# Fitting an antibody to a DJ-1/PfpI domain

The target's only cysteine lies in a loop, at a site it shares with glycines, prolines and aromatic rings. The target is a DJ-1/PfpI domain-containing protein from Bacteroidota, and the binder is an antibody Fv. All structures and outcomes here are computed predictions, and real binding may differ.

Target sequence: MSDYDAVFIPGGAWYPDNLRYDKDVIKFIRDFNQSGKLIAAICHAPVVLASADILKGRKLTGYWNIQVDLKNAGATVLEQPVVTDGNLITSRHPIDVADFSRAVEGRLRKK

Starting design: VH: EVQLVESGGGLVQPGGSLRLSCAASGFTFSKHAMTWVRQAPGKGLEWIGYIFIEYDKTYYASWAKSRSTISRDTSKNTVYLQMGSLRAEDMAVYYCARLSDEGLFVIDAWGQGTTVTVSS VL: AIRMTQSPSSFSASTGDRVTITCQASESLLFIESWYQQKPGKAPKLLIYYASFLHSGVPSRFSGSGSGTDFTLTISSLQPEDFATYYCAQSDLSRGGELVFGGGTKVEIK

Numbering is sequential along each chain. Binder residues are marked VH or VL, and unmarked residues are the target's. Each step starts from the running best, and only improvements are carried forward.

## CDR-H3 and the VL loops

Q: Step 1 is VH E102G + VL I32T. VH Glu102 rests against Trp14, and VL Ile32 against Phe8. Does this leave predicted binding intact?

A: No, it impairs it. The threonine still meets Phe8, but the glycine only grazes the target. The binder shifts, and VH Asp101 loses its backbone hydrogen bond to Ala13. A looser loop or a more polar neighbour for Phe8 could be responsible.

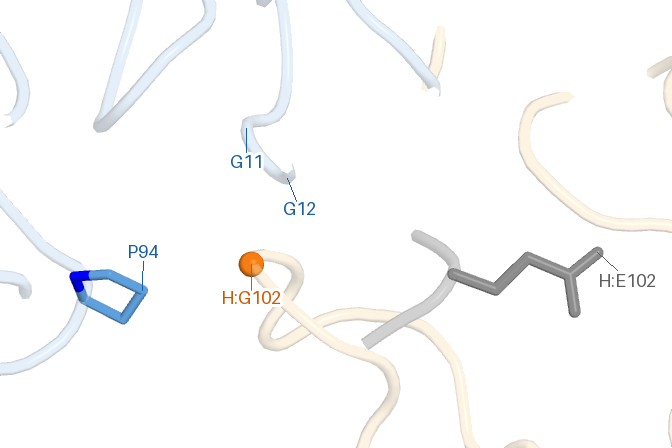
VH E102G near target Gly11, Gly12 and Pro94 (blue), with the old side chain in gray, the new residue in orange and the old binder overlaid on the new pose. The close-ups each come from a single predicted structure, whose polar contacts are dashed; some don't hold up in repeat predictions, and the text doesn't count them.

Q: Step 2 is VH D101Q, at an aspartate whose backbone bonds to that of Ala13. Would the variant be expected to bind weaker than the running best, or stronger?

A: Probably neither. Glutamine makes the same bond, which likely depends little on the side chain.

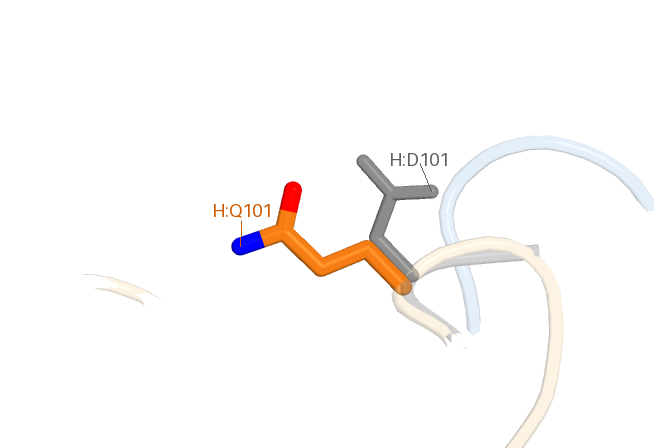
VH D101Q, with no target residue near enough to draw.

Q: Step 3 is VH L104V, shortening a leucine that touches Pro94. Is it harmful or helpful?

A: Neither, by prediction. Valine touches Gly11 as well as Pro94, so a smaller hydrophobic group seems to serve about equally.

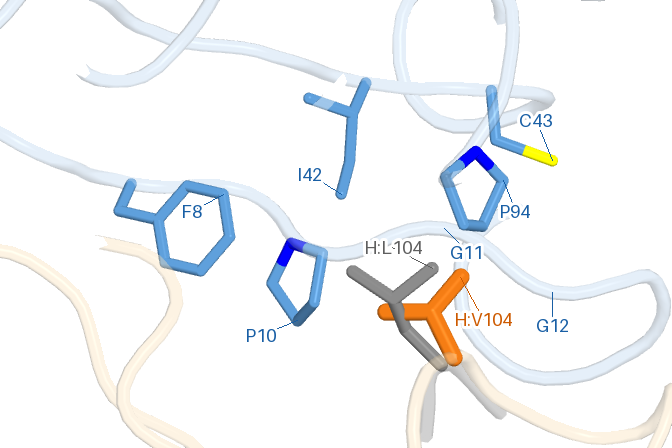
VH L104V among target residues including Gly11, Ile42 and Pro94.

Q: Step 4 is VL L99E, at a leucine with no lasting target contact. Does modelled binding survive?

A: Yes, essentially untouched. Glutamate also stays clear of the target, which probably explains why its charge matters little.

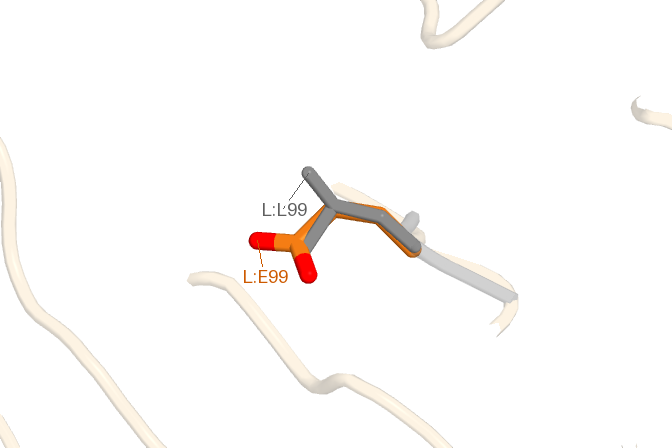
VL L99E, with no target residue in drawing range.

Q: Step 5 is VH E102L + VL L29P. The old side chains meet Trp14 and Glu105, respectively. Would predicted binding be weaker or stronger?

A: Roughly equal. Both new residues merely brush the target, suggesting that neither original contact is essential.

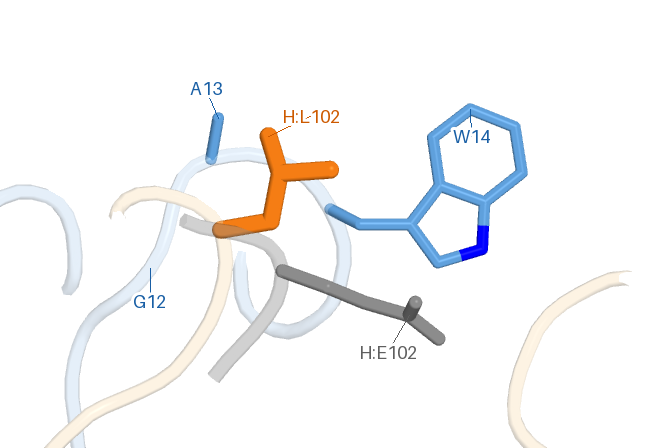
VH E102L beside target Gly12, Ala13 and Trp14.

## Around the target's Gly11 and Pro94 loops

Q: Step 6 is VH F52M + VL G96W. VH Phe52 covers His93, Pro94 and Ile95, while VL Gly96 skims Val97. Is the pair harmful or helpful?

A: Neither, in the model. Methionine keeps only Ile95, tryptophan reaches Ala98, and VH Glu54 gains a hydrogen bond to Tyr63. Gains and losses may cancel.

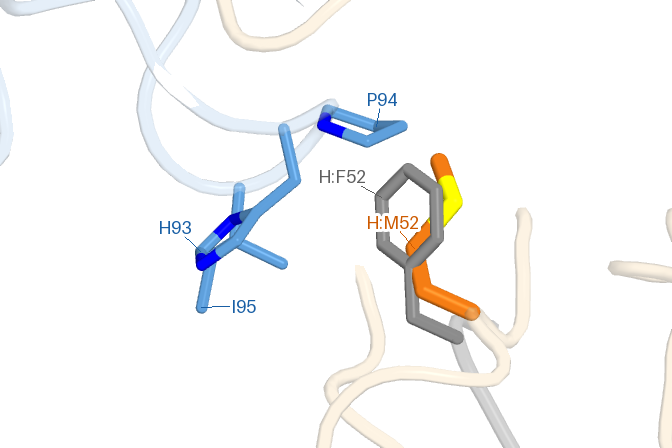
VH F52M beside target His93, Pro94 and Ile95.

Q: Step 7 is VH L104M, again at the leucine on Pro94. Does it leave predicted binding intact?

A: Yes, and it improves it, giving a new running best. Methionine keeps Pro94 and adds Pro10, Gly11 and Ile42. Its long, flexible chain probably reaches further between the target's loops than leucine or valine can.

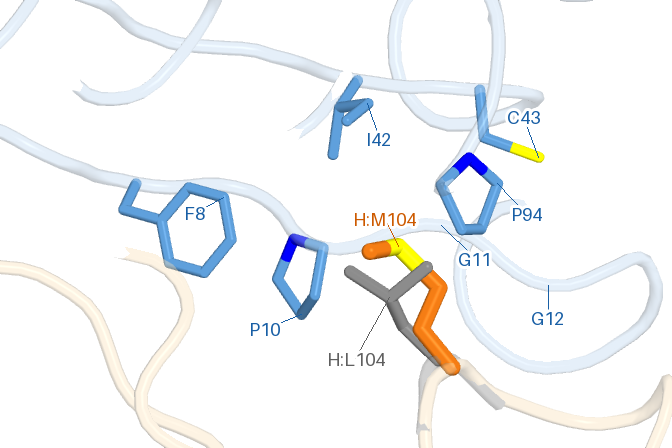
VH L104M among target residues including Pro10, Gly11, Ile42 and Pro94.

Q: Step 8 is VH F105H + VL Y50W. VH Phe105 lies on Pro94 and Val97. VL Tyr50 lies on Pro10 and Tyr15 and hydrogen-bonds to the Gly11 backbone. Would the variant bind weaker or stronger?

A: Far weaker, the prediction suggests. The binder cannot be placed reliably, so contacts offer no explanation. Histidine may be too polar for its patch, or tryptophan too bulky.

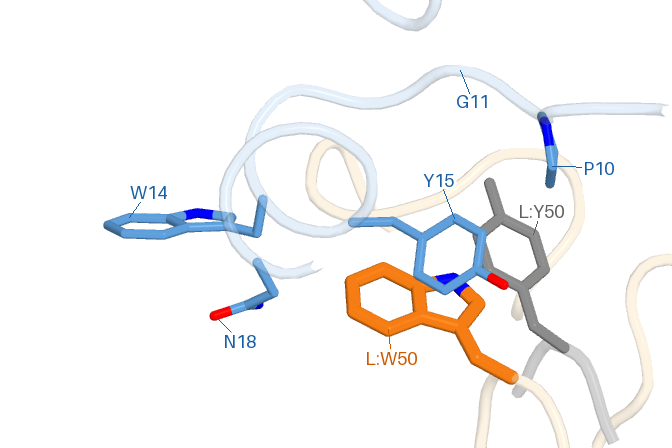
VL Y50W with target Pro10, Gly11, Trp14, Tyr15 and Asn18.

Q: Step 9 is VH Y55F + VL L29F. VH Tyr55 now touches Trp64, His93 and Ile95, and VL Leu29 touches Glu105 and Leu108. Is this harmful or helpful?

A: Helpful, by prediction, and both changes join the running best. VH Phe55 keeps the same partners, while VL Phe29 meets Val104 and Glu105. Shedding a hydroxyl may suit the largely nonpolar patch, or the new ring may cover the helix better. Their shares cannot be separated.

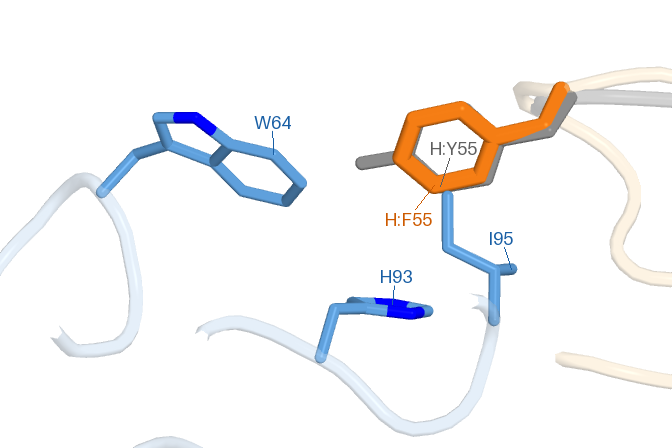
VH Y55F beside target Trp64, His93 and Ile95.

Q: Step 10 is VH M104I + VL Y50F. The methionine contacts Pro10, Gly11, Ile42 and Pro94, and the tyrosine contacts Pro10 and Tyr15 and bonds to Gly11. Is computed binding preserved?

A: Yes, essentially unchanged. Isoleucine trades Ile42 for Cys43 and forms a backbone bond with Gly11. Phenylalanine keeps the ring contacts but loses the hydrogen bond, so one change may offset the other.

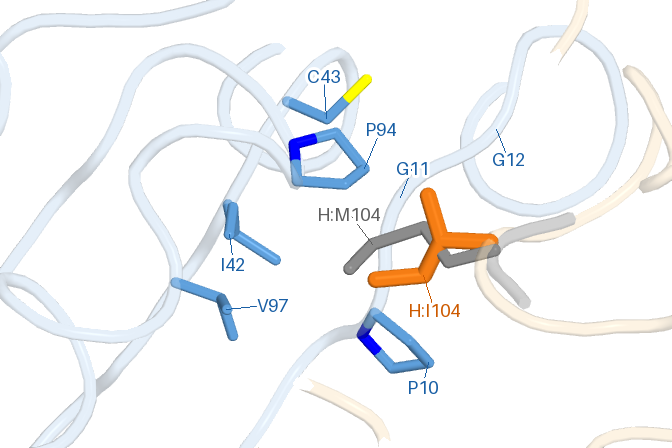
VH M104I among target residues including Gly11, Ile42, Cys43 and Pro94.

Q: Step 11 is VH Y59W + VH F105Y. VH Tyr59 bonds to the Ile95 backbone, and VH Phe105 sits on Pro94 and Val97. Should we expect weaker or stronger binding?

A: Probably neither. Tryptophan loses the bond and tyrosine keeps only Pro94. A backbone bond gained between VH Glu102 and Trp14 may compensate.

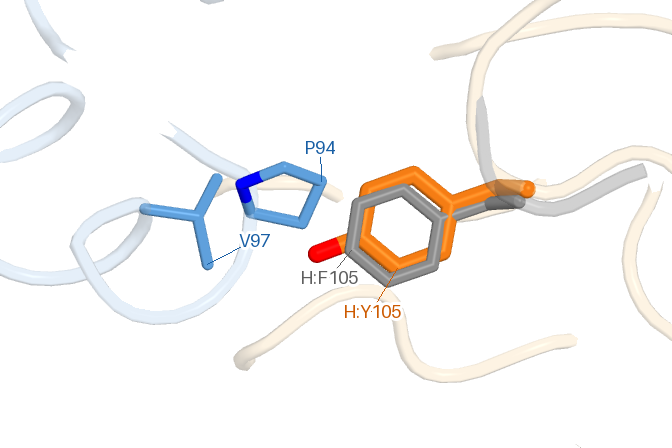
VH F105Y beside target Pro94 and Val97.

## The Phe8 and Tyr15 surfaces, with CDR-H2

Q: Step 12 is VL I32L + VL F53L. VL Ile32 touches Phe8, and VL Phe53 leans on Trp14 and Tyr15. Is the pair harmful or helpful?

A: Neither, as modelled. VL Leu32 meets Pro10 instead, and VL Leu53 retains only Tyr15. The ring's contact with Trp14 appears dispensable in this pairing.

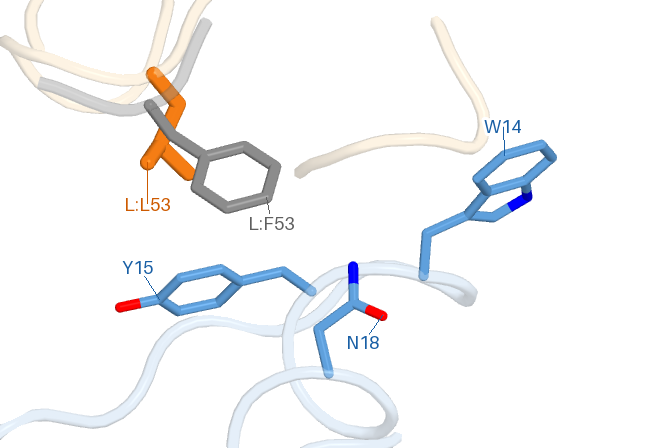
VL F53L near target Trp14, Tyr15 and Asn18.

Q: Step 13 is VL L30W + VL Y50V. VL Leu30 nestles against Phe8, Ser101 and Val104, while VL Tyr50 engages Pro10, Gly11 and Tyr15. Does predicted binding hold?

A: No, it suffers. Tryptophan adds Phe100, but valine keeps only Tyr15, and VL Ser94 loses its backbone bond to Ser101. Removing the tyrosine ring is a plausible cause, as is crowding by tryptophan.

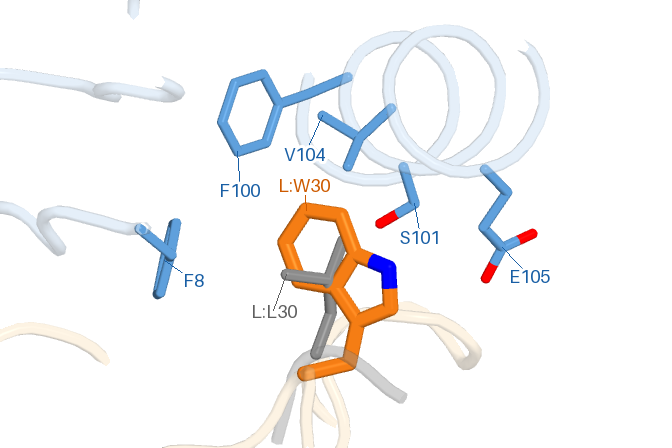
VL L30W among target residues including Phe8, Phe100, Ser101 and Val104.

Q: Step 14 is VL Y50F + VL L93Q. It alters that same tyrosine and a leucine that touches Phe8 and Val97 and bonds through its backbone to Ser101. Would binding be weaker or stronger?

A: Much weaker, by prediction. Both positions keep their packing partners, but the bonds to Gly11 and Ser101 disappear. Since VL Y50F is tolerated in step 10, albeit with another partner, suspicion falls on placing polar glutamine against a greasy patch.

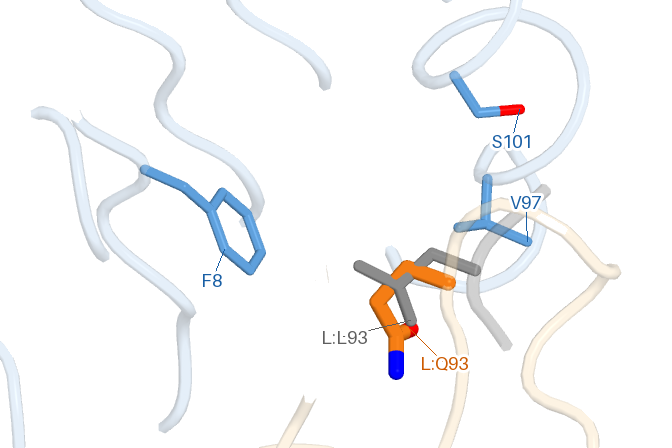
VL L93Q beside target Phe8, Val97 and Ser101.

Q: Step 15 is VH F52L + VL L30I. The phenylalanine covers His93, Pro94 and Ile95, and the leucine meets Phe8, Ser101 and Val104. Is this harmful or helpful?

A: Harmful, in the model. VH Leu52 keeps the same neighbours, while VL Ile30 loses Ser101. Both remain hydrophobic, so size or branching probably matters at one or both positions.

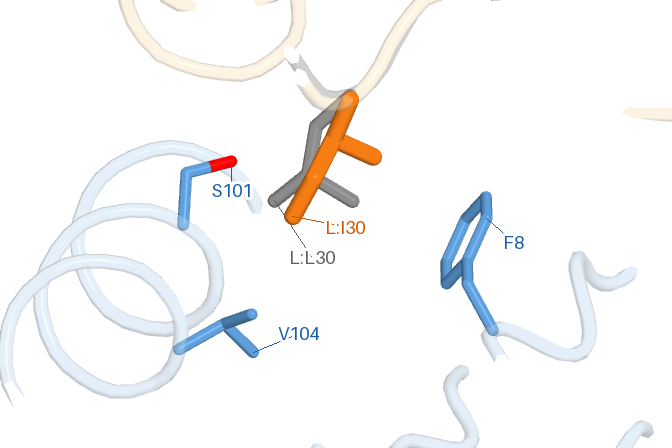
VL L30I beside target Phe8, Ser101 and Val104.

Q: Step 16 is VH F55N + VL L93Q. VH Phe55 rests on Trp64, His93 and Ile95, and VL Leu93 engages Phe8, Val97 and Ser101. Is predicted binding left intact?

A: No, it is severely impaired. Asparagine hardly reaches Ile95, and glutamine keeps only Val97. Amides likely suit these nonpolar patches poorly, and the outcome adds to the suspicion about VL L93Q.

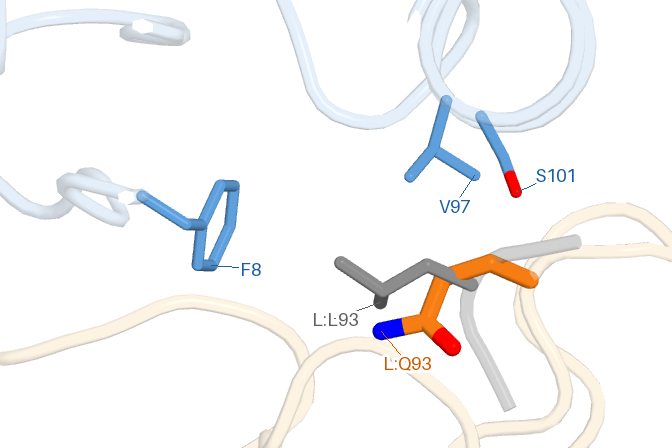
VL L93Q with target Phe8, Val97 and Ser101.

Q: Step 17 is VL I32L + VL F53N. The isoleucine touches Phe8, and the phenylalanine Trp14 and Tyr15. Would the variant be expected to bind weaker or stronger?

A: Stronger, most likely, and both changes are kept. VL Leu32 meets Pro10, VL Asn53 and VL Tyr49 touch Tyr15, and VH Asp101 gains a backbone bond to Trp14. Only VL position 53 differs from step 12, so asparagine outdoes leucine there. Perhaps a compact polar group lets nearby loops settle closer.

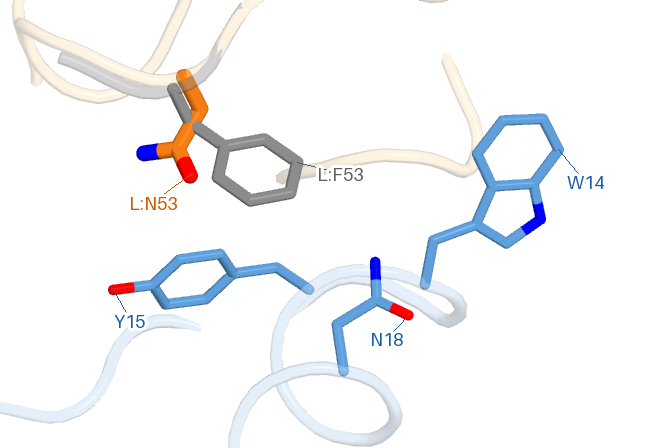
VL F53N near target Trp14, Tyr15 and Asn18.

## The whole interface

The overall best comes from step 17 and carries VH Y55F + VH L104M + VL L29F + VL I32L + VL F53N. It is predicted to bind far better than the starting design.

Final design: VH: EVQLVESGGGLVQPGGSLRLSCAASGFTFSKHAMTWVRQAPGKGLEWIGYIFIEFDKTYYASWAKSRSTISRDTSKNTVYLQMGSLRAEDMAVYYCARLSDEGMFVIDAWGQGTTVTVSS VL: AIRMTQSPSSFSASTGDRVTITCQASESFLFLESWYQQKPGKAPKLLIYYASNLHSGVPSRFSGSGSGTDFTLTISSLQPEDFATYYCAQSDLSRGGELVFGGGTKVEIK

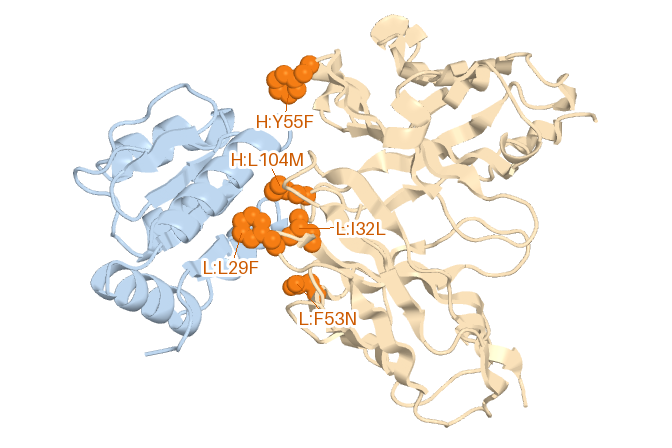
The final complex, with the target pale blue, the binder pale orange and side chains that differ from the start as orange spheres.

The predictions favor well-fitted hydrophobic side chains, supported by backbone hydrogen bonds from CDR-H3 to the stretch from Ala13 to Tyr15. The clearest preference is at VH 104, where methionine reaches Ile42 and outperforms leucine and valine. Isoleucine holds level there when paired with VL Y50F.

Other preferences rest on paired changes and are less certain. The predictions favor aromatic rings at VH 52, 55 and 105 around the Pro94 loop, at VL 50 against Pro10 and Tyr15, and at VL 29 against Val104. They favor leucine at VL 30 and 93 beside Phe8, and asparagine at VL 53 together with leucine at VL 32.

The main thing to avoid appears to be polarity on the patch formed by Phe8, Pro94 and Val97, especially glutamine at VL 93. Glycine at VH 102, asparagine at VH 55, and tryptophan or valine at VL 50 also occur only in designs predicted to bind less well.